Student: The target is the acetoin utilization protein AcuB, or possibly one domain of it: MEQEVNVESIMSRRLVTVGFDDTLTTVKEIFDQANFHHLLVVEDGKLRGVVSDRDLLRAMSPFIGSNVENARDLATLNKRVHQIMSRQPLTLPPEATIADAIALFLANNISCIPIVAPTFEPVGIVSWRDILRAIADDKTADPEPAALGGPVEPEEPVQR

The starting design is a 63-residue minibinder: MSLTIRKYRKKLEDGRYHVKLDIESENGTKLTIEYIEDPSGEIDNVKFGSADDEKKLLEILAQ

In silico complex, binder last:
């Protein structure tokens, strides 16, 4: 029987969240200060949506930060999170497998998957980075010559 | 399932890295994944070598 790795073991547990009534100013400040692409929208301890940096860019004036910026451009940042968020994000439970996550990514145009408890409280987030790191994290990336001559583990004796 | 992974990493002029993974399963299934990685480790532009490579990965992981 092959080992299965669930999303709980690879997910990021550092969740950056916003509420419904936070402004795009707050969202922009968060994205400007950190190198990540999605925020979870949480109300009453439950996941309500996701805001991506793409969602922000689509909602704000393209002239913000330019030499032709005016007050109307800046006012686009007064929009609220609930006005721009994706309301039905695709999610997985913590016990879902990496294959489940990959299938969801491949079948949909998404770049992250929130991981939620049965109460719908977010407990993590999975991105392609998490998946690719888990796939590439193989301590025997160059299998022992014993794989050619036998199944012996090279560095840690199997104690089972 | 045991996978053989060959990772090729090239630094780009903007400080990001182009990464290519050549993956081979025990039964000889081969696939390629490419992506861009920034210095913080964030990953962007994930591409498979072909549509068949996407399905191959799912099949390997489902075994």
């Amino acid at each position: 029987m092959e080992q299965e790795v669930n999303v709980e073991s690879i997910m990021s547990r550092r969740l950056v969240t916003v509420g419904f009534d936070d402004t795009l100013t707050t969202v922009k400040e968060i994205f400007d200060q950190a190198n990540f692409h999605h925020l979870l929208v949480v109300e009453d301890g439950k996941l309500r949506g996701v805001v991506s940096d793409r969602d922000l860019l689509r909602a704000m004036s393209p002239f913000i930060g330019s030499n032709v910026e005016n007050a109307r451009d800046l006012a686009t940042l007064n929009k609220r999170v609930h006005q721009i968020m994706s309301r039905q994000p695709l999610t997985l439970p913590p016990e879902a497998t990496i294959a489940d996550a990959i299938a969801l990514f491949l079948a949909n145009n998404i770049s992250c998957i929130p991981i939620v408890a049965p109460t719908f409280e977010p407990v993590g987030i999975v991105s392609w980075r998490d998946i690719l790191r888990a796939i590439a994290d193989d301590k025997t990336a160059d299998p022992e010559p014993a794989a050619l001559g036998g199944p012996v583990e090279p560095e840690e004796p199997v104690q089972r | 399932m045991s996978l053989t992974i060959r990772k090729y990493r090239k630094k780009l002029e903007d400080g990001r890295y182009h990464v290519k993974l050549d993956i081979e399963s025990e039964n000889g299934t081969k696939l390629t994944i490419e992506y861009i990685e920034d210095p913080s480790g964030e990953i962007d532009n994930v591409k498979f070598g072909s549509a068949d490579d996407e399905k191959k990965l799912l099949e390997i992981l489902a075994q």

How does it sit on the target?

Tutor: The prediction cannot place it with any confidence. All structures and binding changes here are computed, and none is confirmed by measurement.

Student: What does L3Y do, in the binder's first strand?

Tutor: Predicted affinity is higher, and this mutant becomes the running best. A defined pose appears, with Y3 packing against the target's I135 and K139 and hydrogen bonding to the I135 backbone. Tyrosine offers a broad ring and a hydroxyl that leucine lacks, which may help fix the strand in place.

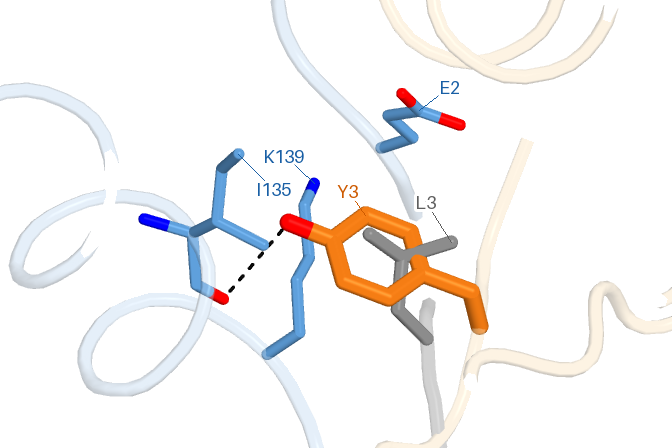
L3Y near target E2, I135 and K139, with the old binder laid onto the new pose, the old side chain gray, the new one orange and target residues blue. These views use one predicted model apiece and draw its polar contacts as dashes; the text follows the consensus of the predictions, so the two can differ.

Student: And I60V, in the binder's helix?

Tutor: It comes out behind in the prediction. Neither residue keeps a steady hold on the target, but the pose shifts and the binder's L57 loses its packing on target I135. Isoleucine may support the helix from within the binder.

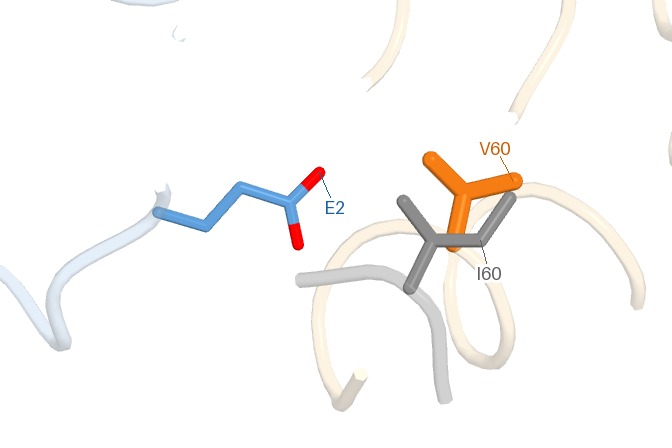
I60V, shown with target E2.

Student: What about I5F, back in the first strand?

Tutor: That is expected to hurt. I5 rests against the target's I135 and A136, whereas the mutant has no reliable pose. A rigid aromatic ring may be too bulky for that spot.

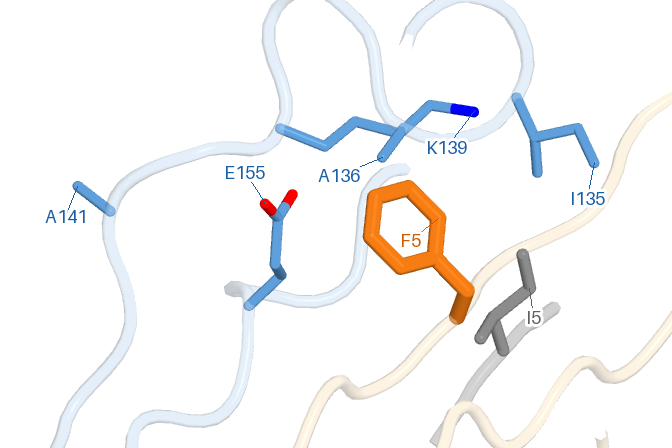
I5F, shown with target I135, A136, K139, A141 and E155.

Student: How does Y35R fare, in the third strand?

Tutor: It is computed to be strongly unfavorable. Y35 packs on the target's L132, and with arginine the binder can no longer be placed confidently. A flexible, charged side chain is probably a poor replacement for a ring lying against leucine.

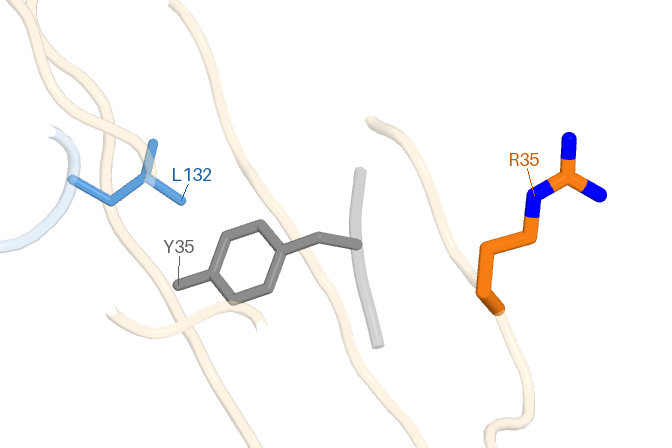
Y35R beside target L132, with the mutant laid onto the earlier design's pose.

Student: What happens with I5V?

Tutor: Predicted affinity is much higher, so V5 joins Y3 in the running best. Isoleucine touches target I135 and A136, while valine keeps just A136, so extra contact does not explain the gain. Given the phenylalanine result, a smaller side chain may let the strand settle more comfortably against the target.

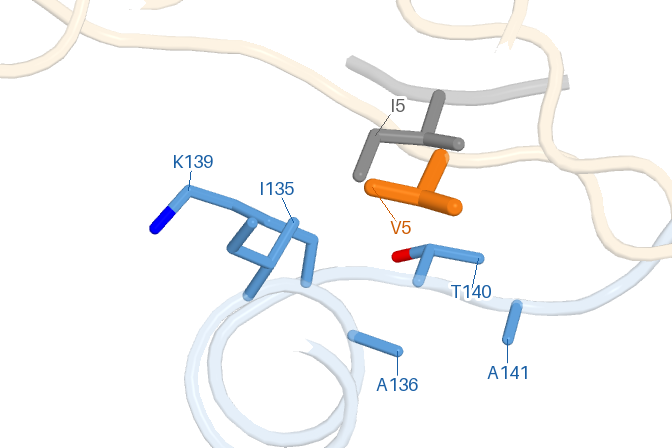
I5V, shown with target I135, A136, K139, T140 and A141.

Student: And G49P, in a binder loop?

Tutor: This mutant comes out far behind in the prediction. G49 has no lasting target contact, yet proline leaves the whole pose uncertain. Glycine permits backbone angles that proline forbids, so the loop may be distorted.

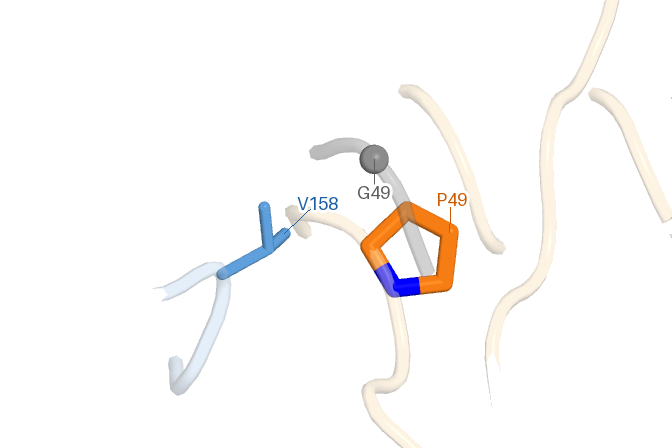
G49P near target V158, with the mutant laid onto the earlier design's pose.

Student: What does V46I do, also in a loop?

Tutor: It is computed to be unfavorable. V46 packs on the target's W128, and isoleucine reaches L132 as well. However, the pose moves, and the binder's Y3 loses both its hydrogen bond and its packing with target I135. The local gain seems to cost a more useful contact elsewhere.

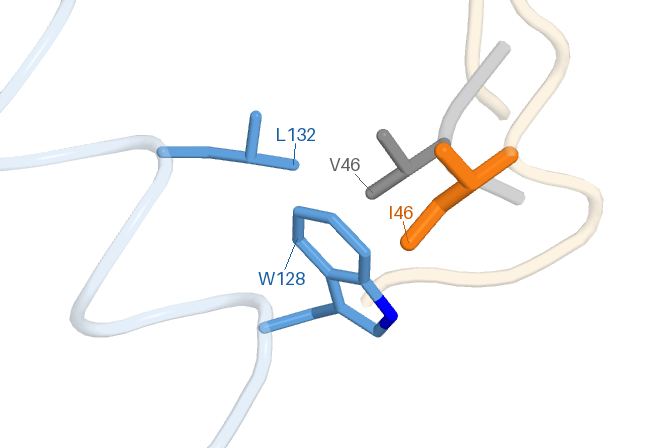
V46I, shown with target W128 and L132.

Student: How about E42L, in the fourth strand?

Tutor: Predicted affinity is about the same, and the running best keeps E42. The pose shifts, but either side chain lies against the target's H37. That contact apparently does not need a charge.

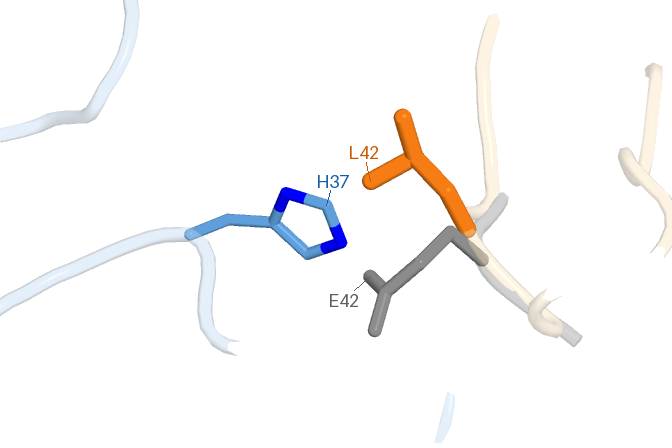
E42L beside target H37, with the old binder laid onto the new pose.

Student: And its neighbor, with I43V?

Tutor: That is expected to help, and V43 enters the running best alongside Y3 and V5. Both isoleucine and valine pack on the target's W128, R129 and L132, so the contacts alone do not account for it. The pose adjusts, and one carbon fewer may allow a better fit against the same partners.

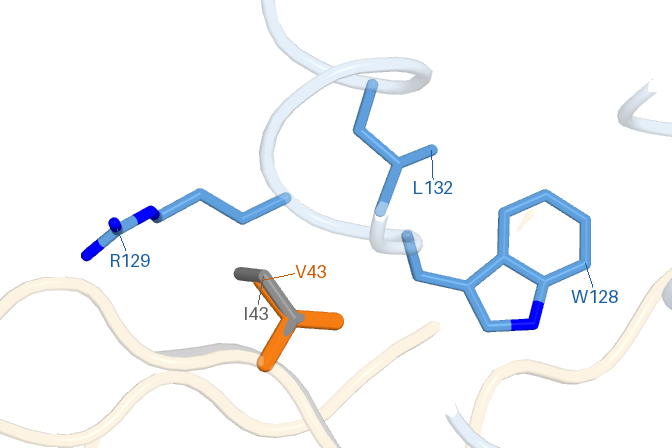
I43V among target W128, R129 and L132, with the old binder laid onto the new pose.

Student: What about I60D?

Tutor: Predicted affinity is much lower. I60 has no steady contact with the target, yet aspartate leaves no dependable pose. As with valine, the effect looks indirect: the binder may need a full-sized hydrophobic side chain here, and a short, charged one would serve even less well.

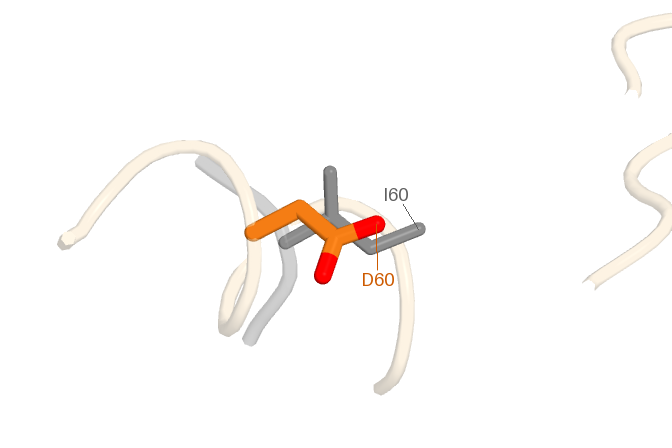
I60D, with no target residue close enough to draw.

Student: How does N27D do, in a binder loop?

Tutor: It comes out level in the prediction and is not kept. Neither residue engages the target consistently, so the added charge probably has little to act on.

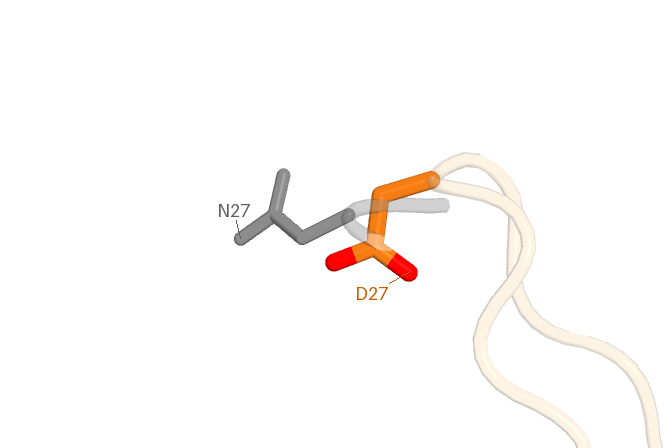
N27D, with no target residue near enough to show.

Student: And Y3E?

Tutor: That is expected to hurt badly. Tyrosine's packing on target I135 and K139 and its hydrogen bond to the I135 backbone all disappear, and the pose shifts. Glutamate could in principle pair with K139, but it forms no stable contact. Together with leucine, this suggests that the position benefits from having both a ring and a hydrogen bond donor.

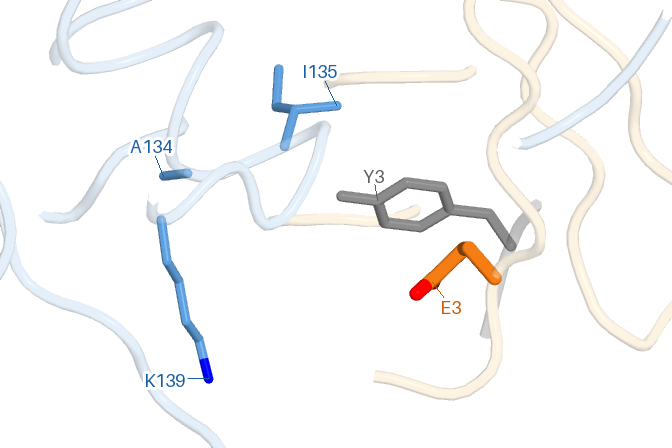
Y3E, shown with target A134, I135 and K139.

Student: What does D22N do, in the second strand?

Tutor: It is computed to be roughly neutral, so D22 stays. The pose moves, but neither side chain holds on to the target, and removing the charge appears to matter little.

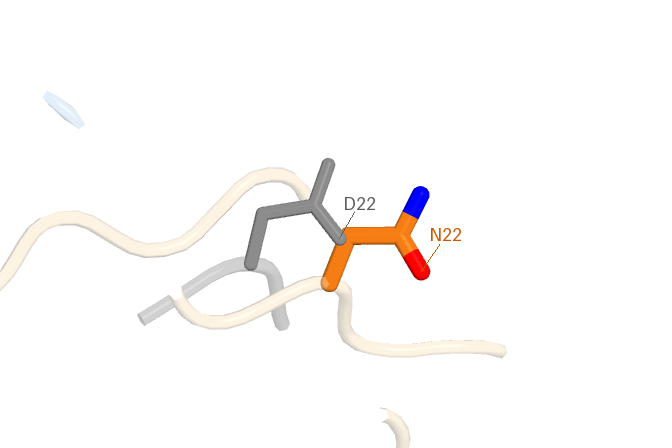
D22N, with no target residue within drawing range.

Student: What about K11R, in the first strand?

Tutor: Predicted affinity hardly changes, and K11 remains. Lysine only grazes the target's E153, and arginine has no steady partner in the shifted pose. Opposite charges nearby do not guarantee a salt bridge.

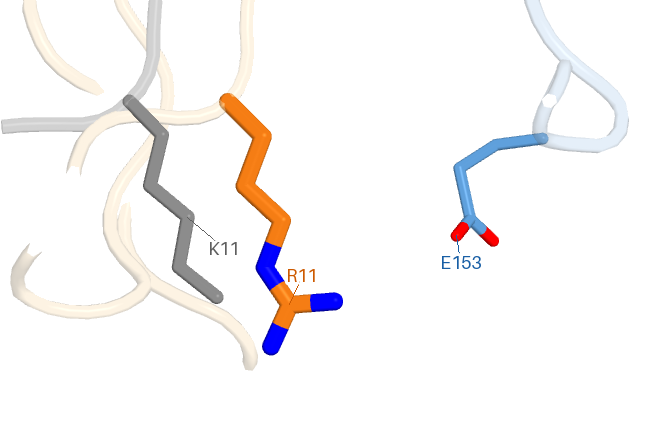
K11R, shown with target E153.

Student: And Y8F, on the same strand?

Tutor: It comes out about even in the prediction, so Y8 is retained. Tyrosine packs on the target's P154, while phenylalanine just brushes E153. Elsewhere, the binder's S40 gains contact with target N35. These changes may offset each other, and the hydroxyl seems dispensable.

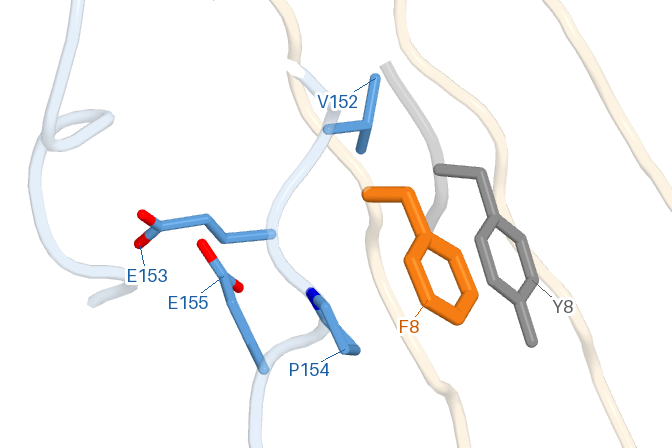
Y8F, shown with target V152, E153, P154 and E155.

Student: How does F48W fare, in a binder loop?

Tutor: It is computed to be highly unfavorable. F48 packs on both L106 and W128 of the target, but tryptophan keeps only L106. The pose shifts, and the binder's Y8 also comes away from target P154. The larger double ring probably cannot fit where phenylalanine does.

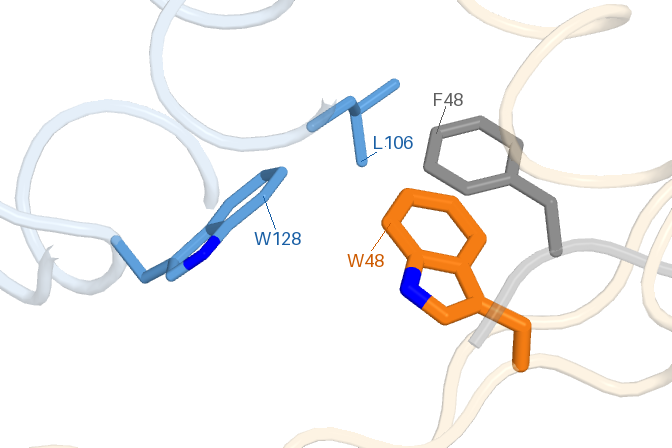
F48W, shown with target L106 and W128.

Student: What happens with K10Y, in the first strand?

Tutor: It is expected to make little difference and is not carried forward. Lysine skims the target's E153, whereas tyrosine lies against G150 in an altered pose. This stretch near the target's C-terminus may be too flexible to reward the new contact.

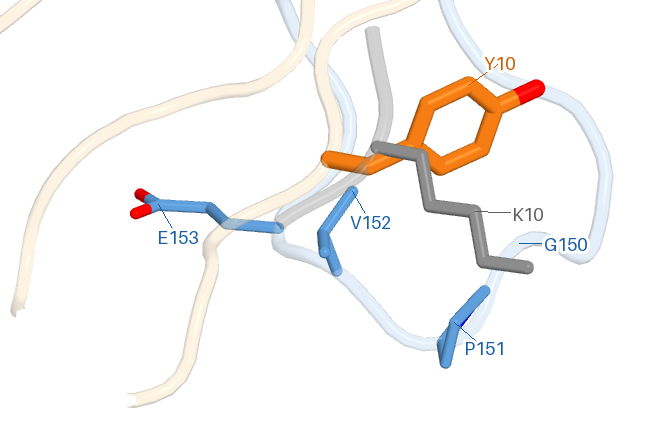
K10Y, shown with target G150, P151, V152 and E153.

Student: Which design is best overall?

Tutor: The one combining L3Y, I5V and I43V, which comes out far ahead of the start in the prediction and has a confidently modelled interface. Its sequence is: MSYTVRKYRKKLEDGRYHVKLDIESENGTKLTIEYIEDPSGEVDNVKFGSADDEKKLLEILAQ

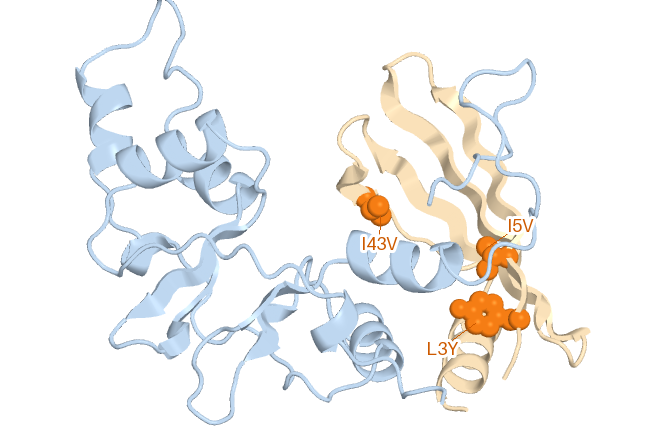
The whole final complex, with the target pale blue, the binder pale orange and the side chains that differ from the start as orange spheres.

Student: So what does this target want from a binder?

Tutor: The predictions favor closely fitted, mostly nonpolar packing on its helices. On the binder's first strand, that means tyrosine at 3, against target I135 and K139 and hydrogen bonded to the I135 backbone. Position 5 suits a small valine, which in the final model packs on target A136 and K139 and shares a backbone hydrogen bond with K139.

Around the target's W128 and L132, they favor valine at binder positions 43 and 46, tyrosine over arginine at 35, and phenylalanine at 48, which also reaches target L106. The binder's I33 adds packing on L132, and its helix residues E54, L57 and L58 together cover target A99, I102, A103, L106 and I135, although no substitution tests those four positions.

Binder positions 8, 10, 11, 22, 27 and 42 tolerate the changes tried, even though E42 forms a salt bridge with target R129 in the final model. The predictions argue against extra bulk at 5, 43, 46 and 48, and against the charged replacements at 3 and 35. They also favor keeping G49 and I60, which seem to support the interface without steadily touching the target.